# Mutations in a minibinder against a YdaS family helix-turn-helix protein

The target is a YdaS family helix-turn-helix protein. The site lies in its C-terminal half, where a proline-rich loop and neighbouring helices present hydrophobic side chains among charged ones.

Target sequence: MTLDDFLNSKSPKMSHAAFAELIDASQATVSRYLNGDRFPPPETIRKIVSATKGKVTADDLLVGFERAKKAKASESAA

Starting binder, 68 residues: QSIFEDIIIKLLKIESEESLSSSEKLQALKRLQKFFKKNQNKLSKSQAKILKEQFKDFQEKLEKRMKQ

Here is the predicted structure of the unmutated complex.
């Protein structure tokens, strides 16, 4: 599943800030990953995979990254 | 497991290996870059761009450590 899907799968939904604490990062950094502004470096990918118990892989992070970038491009064109 | 994820895992293993010097890690990185080039046709443009950026970042870190 993508990282966005993982956060939304929680009840209640997990915030960017809450997930940032799980991976020892700032909320701003996690928001950049989810918005498609930055792709995480390898050590951060490992932390994300561990924190999600393997549900979010490196390929899933790329899917989410490209989807977020495409969504932003569509908003600008609209 | 995709080639993209496989290369990411290999890069992390090189980065985290405490038994290798920065020079030895740079040599391992060069071998990984050759593997990347041989398999680049199996990667999307987005995957290749991300991997190139991550290789550059790690190489720069190693070169800084070797100057200290």
């Amino acid at each position: 599943m993508t990282l966005d899907d993982f956060l939304n799968s929680k009840s209640p939904k997990m915030s960017h800030a809450a997930f940032a604490e799980l991976i020892d990062a700032s909320q701003a950094t996690v928001s950049r990953y989810l918005n498609g502004d930055r792709f995480p470096p390898p050590e951060t990918i490992r932390k994300i995979v561990s924190a999600t118990k393997g549900k979010v892989t490196a390929d899933d992070l790329l899917v989410g990254f490209e989807r977020a970038k495409k969504a932003k491009a569509s908003e600008s064109a609209a | 497991q995709s080639i993209f994820e496989d290369i990411i895992i290999k890069l992390l293993k090189i980065e985290s290996e405490e038994s290798l010097s920065s020079s030895e890690k740079l040599q391992a990185l060069k071998r990984l870059q050759k593997f990347f080039k041989k398999n680049q046709n199996k990667l999307s443009k987005s995957q290749a761009k991300i991997l190139k950026e991550q290789f550059k970042d790690f190489q720069e870190k190693l070169e800084k450590r070797m100057k200290q």

The binder meets the site mainly through helices 1 and 3. Each variant is compared with its parent, the best design up to that point. All structures and binding effects are predictions from computer models, and none is measured.

## F4→L, E5→K and S46→N

With F4→L, E5→K and S46→N, the modelled interaction gets weaker. In the parent, binder F4 rests against target F39, A58 and L62, binder E5 lies against target A58 and D59, and binder S46 meets target E66. Leucine offers less hydrophobic surface than phenylalanine, and lysine reverses a charge. The variant cannot be placed reliably, so its contacts are unknown.

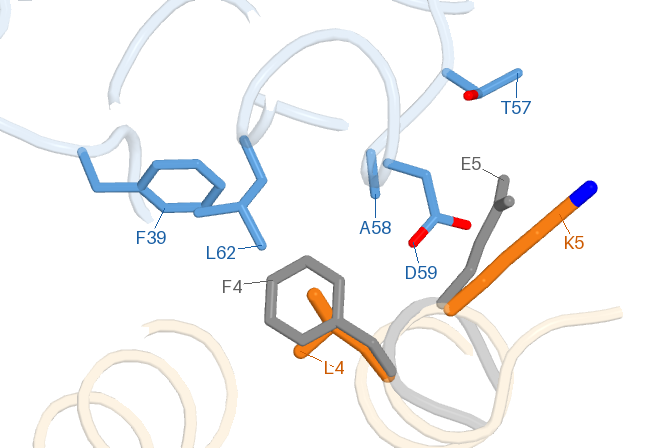
E5→K and F4→L laid onto the parent's pose near target F39, A58, D59 and L62, with old side chains gray, new ones orange and target residues blue. These views use one predicted model apiece and draw its polar contacts as dashes; the text goes by what most predictions agree on, which may be fewer bonds.

## F4→Y and I8→N

F4→Y together with I8→N makes the modelled interaction much weaker. Both add polar groups to helix 1 where it meets hydrophobic surface, at target F39, A58 and L62 for the first and target I45 for the second. Burying such groups may be costly, but no dependable binding mode emerges to show this.

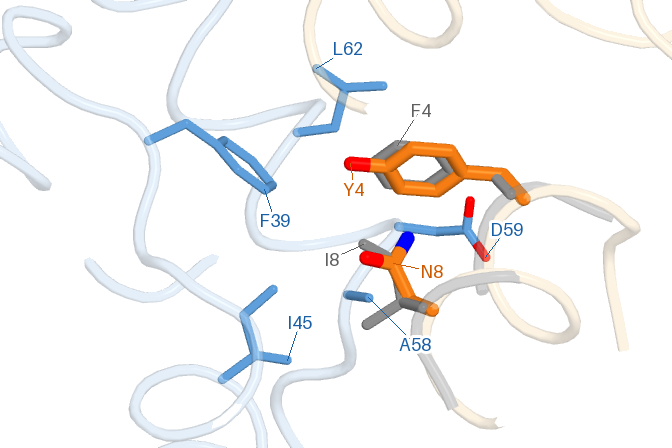
F4→Y and I8→N laid onto the parent's pose near target F39, I45, A58 and L62.

## E5→V and L11→F

The pair E5→V and L11→F weakens the modelled interaction. Valine removes a negative charge beside target D59, and phenylalanine enlarges the helix 1 side chain that touches target P42. The variant's placement is uncertain, and the two effects cannot be separated.

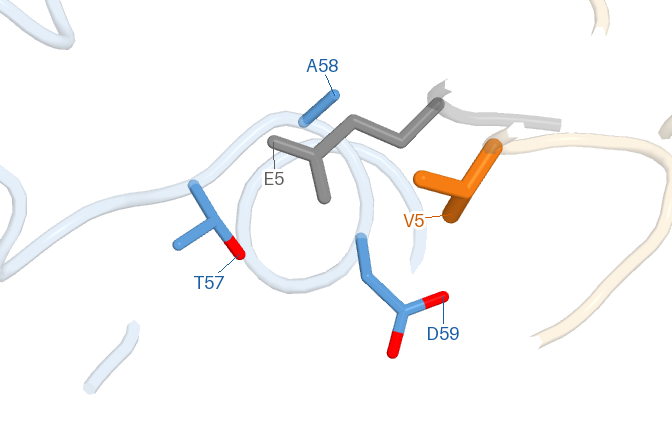
E5→V with target T57, A58 and D59.

## F4→H, E5→H and I8→V

Combining F4→H, E5→H and I8→V leaves the modelled interaction far weaker. Histidine is a more polar ring than phenylalanine and may suit target F39 and L62 poorly. The acid beside target D59 also goes, and the side chain facing target I45 shrinks. Without a trustworthy model of the complex, no single mutation can be blamed.

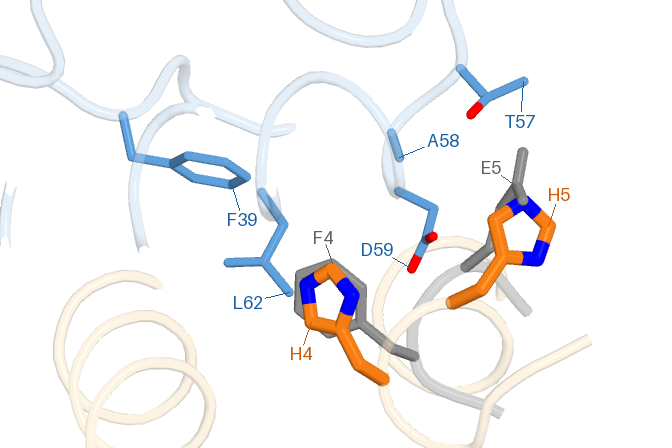
F4→H and E5→H with target F39, A58, D59 and L62.

## S2→H and E5→L

S2→H and E5→L give a weaker modelled interaction. Binder S2, in the loop before helix 1, hydrogen-bonds to target D59, whereas histidine finds no lasting partner. L5 touches D59 but no longer A58. Binder I8, Q47 and Q54 lose their packing against target I45, L62 and P42, respectively. These losses apparently outweigh a new salt bridge from binder E15 to target R46.

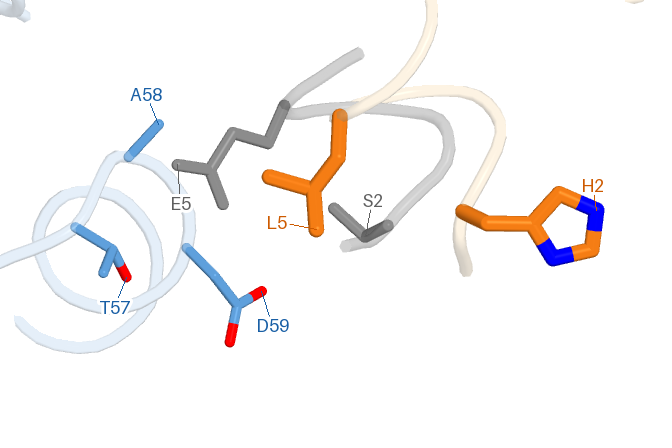
E5→L and S2→H with target T57, A58 and D59.

## F4→M, L11→Y and S46→L

The modelled interaction weakens under F4→M, L11→Y and S46→L. A flexible chain replaces the ring against target F39, A58 and L62, a bulky phenol replaces the leucine at target P42, and a nonpolar group replaces the serine beside target E66. Any of these could fit badly, but the model is too uncertain to tell.

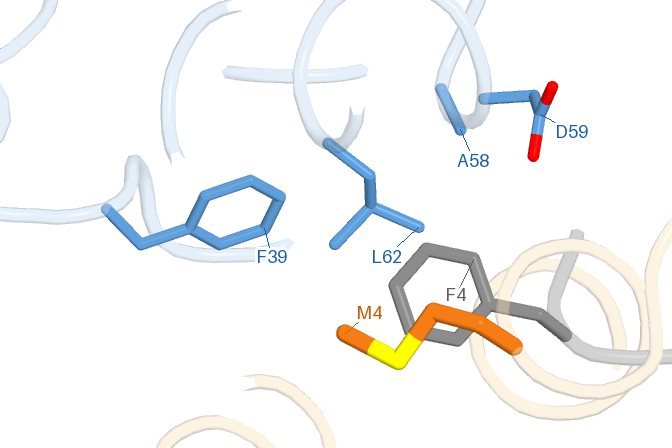
F4→M with target F39, A58, D59 and L62.

## L12→A

L12→A alone makes the modelled interaction much stronger. The leucine in helix 1 touches target P42, E43 and R46, and alanine keeps P42 and R46. Along the same helix, binder E5 now reaches target T57, I8 reaches P42 and I9 reaches R46, although binder I50 leaves target F65. The smaller side chain probably lets helix 1 settle more closely. This variant becomes the parent.

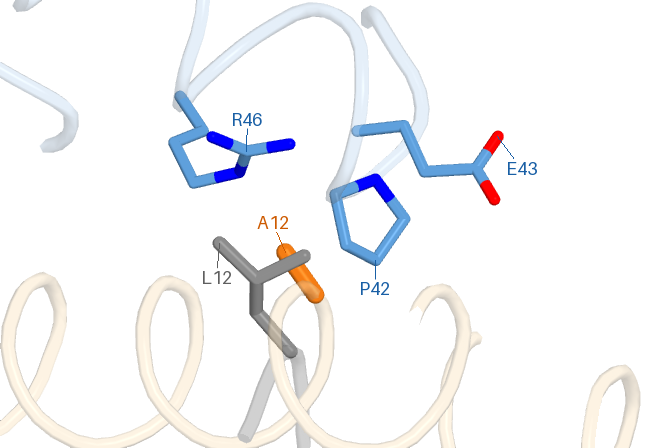
L12→A with target P42, E43 and R46.

## E5→K

With E5→K on its own, the modelled interaction becomes much weaker. Lysine might seem a better neighbour for acidic target D59. However, in this parent binder E5 lies against target T57 and A58 and hydrogen-bonds to the A58 backbone. That fit may matter more than the charge repulsion, though the lysine variant has no reliable placement to confirm it.

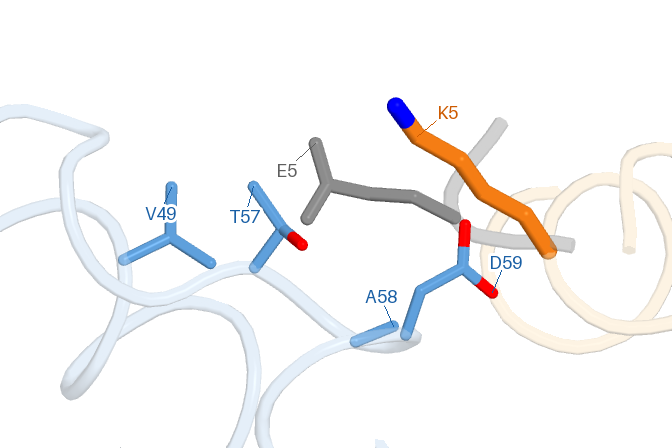
E5→K with target V49, T57, A58 and D59.

## L11→A, A12→L and S16→R

L11→A, A12→L and S16→R sharply weaken the modelled interaction. Binder A11 falls short of target P42, and L12 touches only target R46. Binder R16 forms a salt bridge with target E43 but also sits near the positive R46. Binder E5 loses target T57 and its backbone hydrogen bond, and I9 loses R46, consistent with leucine again holding helix 1 away.

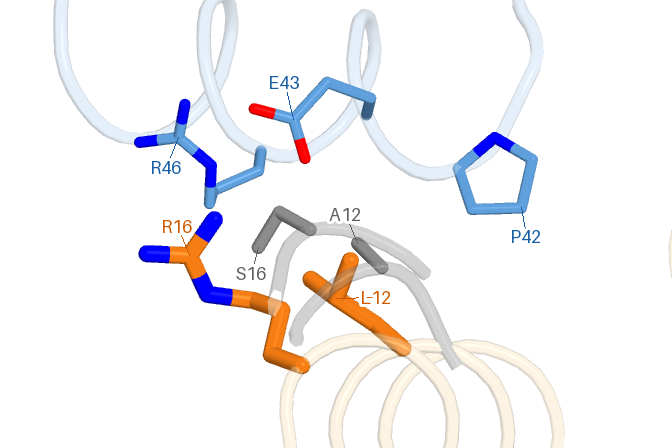
A12→L and S16→R with target P42, E43 and R46.

## I8→V, K13→G and S16→T

With I8→V, K13→G and S16→T, the modelled interaction gets stronger. Binder V8 keeps target P42 and I45, and G13 grazes target R46, where lysine had no persistent contact. Binder S16 only brushed R46, whereas T16 hydrogen-bonds to it and rests against target E43. Threonine is a plausible source of the gain but is not tested alone. All three mutations are carried forward.

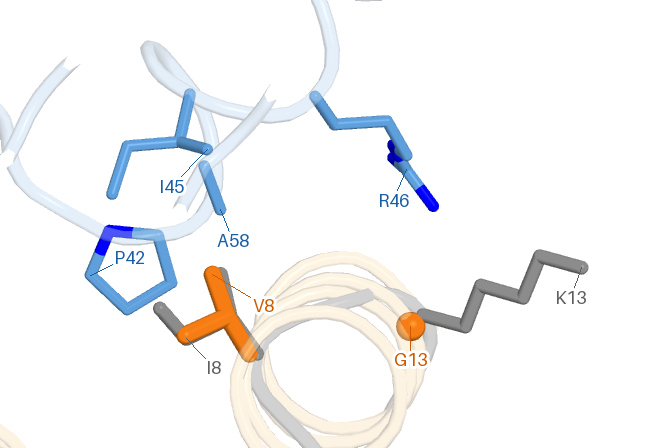
I8→V and K13→G with target P42, I45, R46 and A58.

## E5→A and E15→Q

E5→A plus E15→Q yields a weaker modelled interaction. Glutamine removes the repulsion between binder position 15 and target E43, and it touches target P42. Alanine, however, gives up target T57 and the A58 backbone hydrogen bond, only skimming A58 and D59. Binder I50 also loses target L62. Removing both acids apparently does not repay the lost contacts.

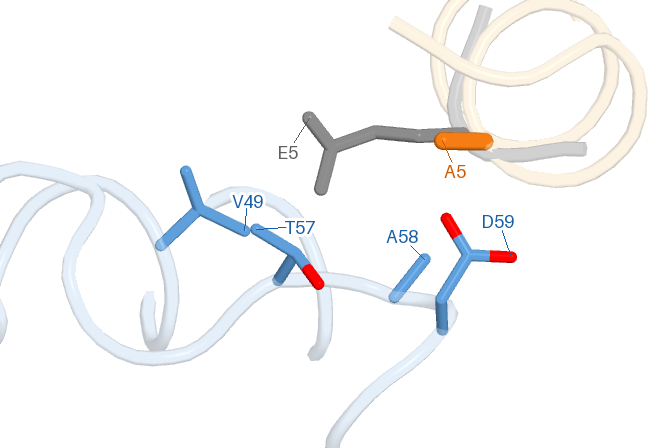
E5→A with target V49, T57, A58 and D59.

## A12→S

The single mutation A12→S makes the modelled interaction far weaker. Serine touches target P42 and R46 just as alanine does, and binder E15 is no longer near target E43, so the contacts do not explain the drop. A hydroxyl may be costly to bury here, and serine also favors a helix less than alanine.

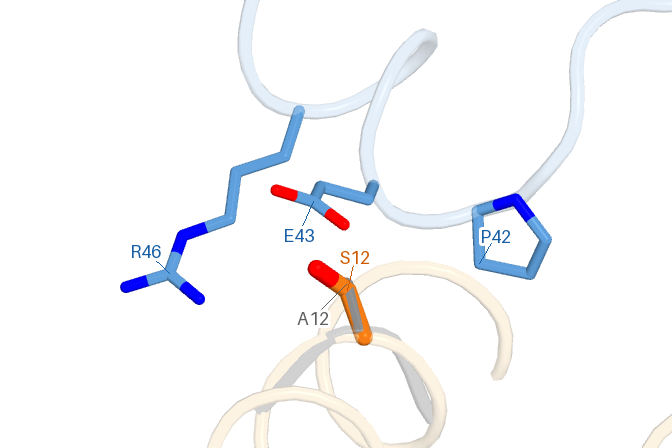
A12→S with target P42, E43 and R46.

## T16→Y

After T16→Y, the modelled interaction is much weaker. Tyrosine still meets target E43 but loses the hydrogen bond to target R46, and binder I50 parts from target L62. A long aromatic side chain probably cannot put its hydroxyl where threonine does.

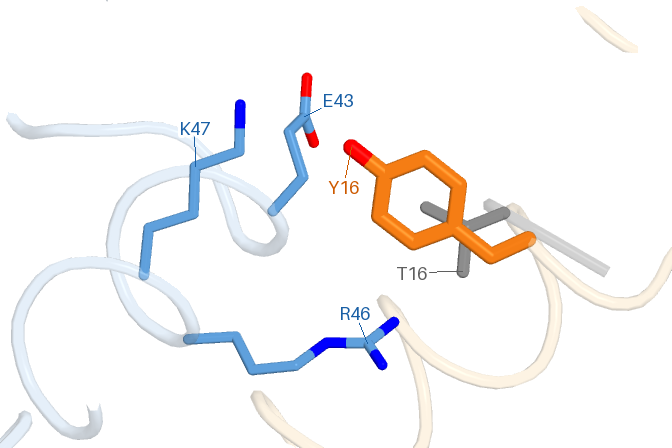
T16→Y with target E43, R46 and K47.

## A12→D

A12→D weakens the modelled interaction. Aspartate keeps target P42 and R46 and adds a salt bridge to R46, while binder S46 gains target E66. However, binder I9 loses its contact with R46, T16 loses its hydrogen bond to it, and E5 leaves target T57. The salt bridge seems to come at the expense of the fit along helix 1.

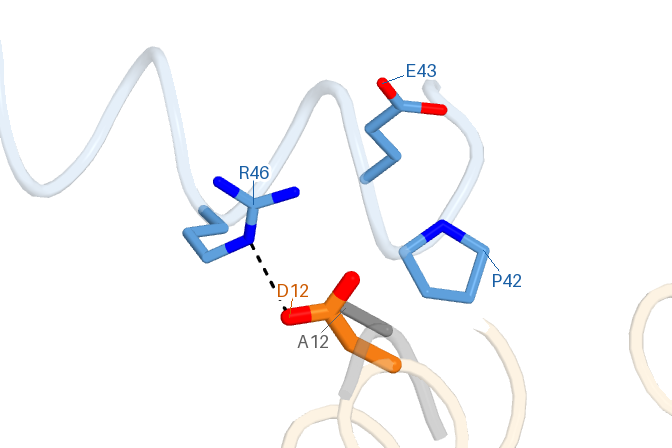
A12→D with target P42, E43 and R46.

## E15→K, Q54→F and K64→R

Introducing E15→K, Q54→F and K64→R makes the modelled interaction weaker. The binder adopts a different orientation. Its position 54, in helix 3, moves from target P42 to F39, A58 and L62, while binder K15 forms a salt bridge with target E66, away from E43. Position 64 has no lasting target contact either way. The new phenylalanine may compete for the patch that binder F4 occupies in the starting design.

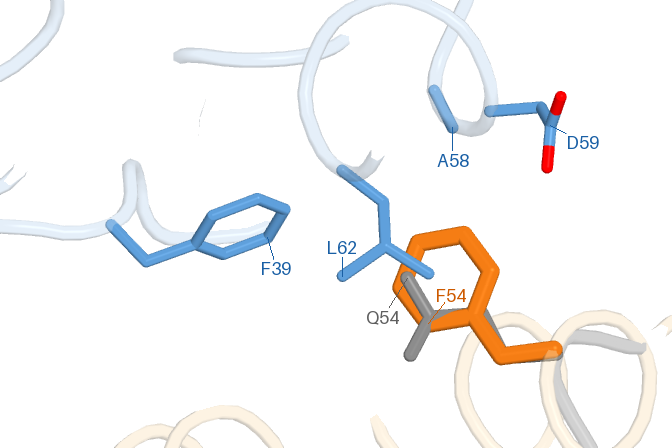
Q54→F, with the old binder laid onto the new pose, near target F39, A58, D59 and L62.

## S2→N, E5→G and E15→D

The modelled interaction weakens greatly with S2→N, E5→G and E15→D. Binder N2 keeps the hydrogen bond to target D59, and D15 remains an acid beside target E43. Glycine loses target T57 and the A58 backbone hydrogen bond, and may loosen helix 1. Binder V8, I9 and I50 lose target P42, R46 and L62, respectively. New hydrogen bonds from helix 3 to target E66 and the P40 backbone apparently do not compensate.

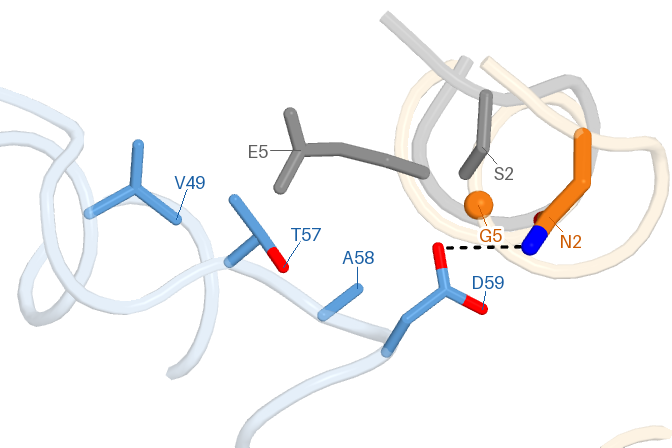
E5→G and S2→N with target V49, T57, A58 and D59.

## I9→L and E15→K

I9→L with E15→K strengthens the modelled interaction. Binder L9 keeps the contact with target R46, and T16 now also packs against that arginine. Binder K15 touches target P42 and turns the repulsion with target E43 into a salt bridge. The charge reversal is the likelier contributor, though it is not isolated. Both mutations are kept.

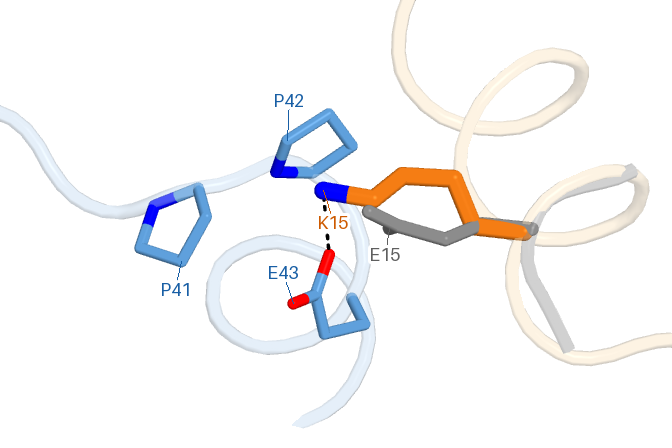
E15→K with target P41, P42 and E43.

## What this target wants from a binder

The best design carries I8→V, I9→L, L12→A, K13→G, E15→K and S16→T. Its modelled interaction is much stronger than that of the starting design, and its interface is predicted with confidence.

Final binder: QSIFEDIVLKLAGIKTEESLSSSEKLQALKRLQKFFKKNQNKLSKSQAKILKEQFKDFQEKLEKRMKQ

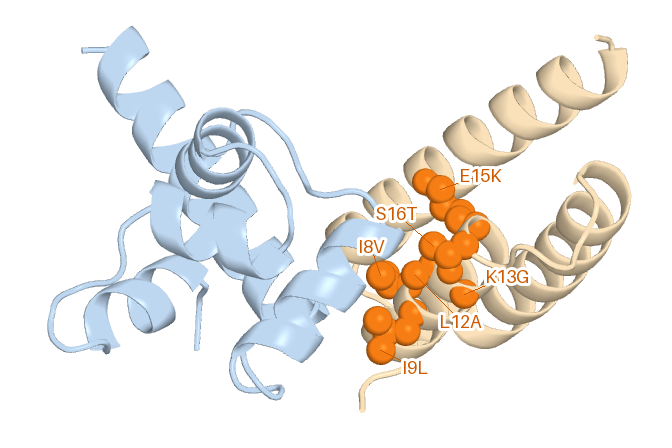
The final complex, with the target pale blue, the binder pale orange and side chains that differ from the start as orange spheres.

The predictions favor a helix 1 that fits closely against target P42 and R46. The clearest evidence is at binder position 12, where alanine does better than leucine, serine or aspartate. Around it, aliphatic side chains at binder positions 8, 9 and 11 cover target P42, I45 and R46. Binder position 16 suits threonine, which hydrogen-bonds to R46, far better than tyrosine. Lysine at binder position 15 complements target E43 as long as the binder keeps its orientation.

Near target A58, D59 and L62, the predictions favor retaining binder S2, F4 and E5. Every variant that replaces F4 or E5 is predicted to bind more weakly, though only E5→K is tested alone. In helix 3, binder Q47 hydrogen-bonds to target D59, I50 covers target F39 and L62, and Q54 touches target P42.

The models disfavor bulk or polarity at binder position 12 and, less certainly, polar replacements at positions 4 and 8 or an aromatic ring at position 54. They also caution against choosing by charge alone, since a salt bridge that disturbs the neighbouring packing can leave the predicted binding weaker.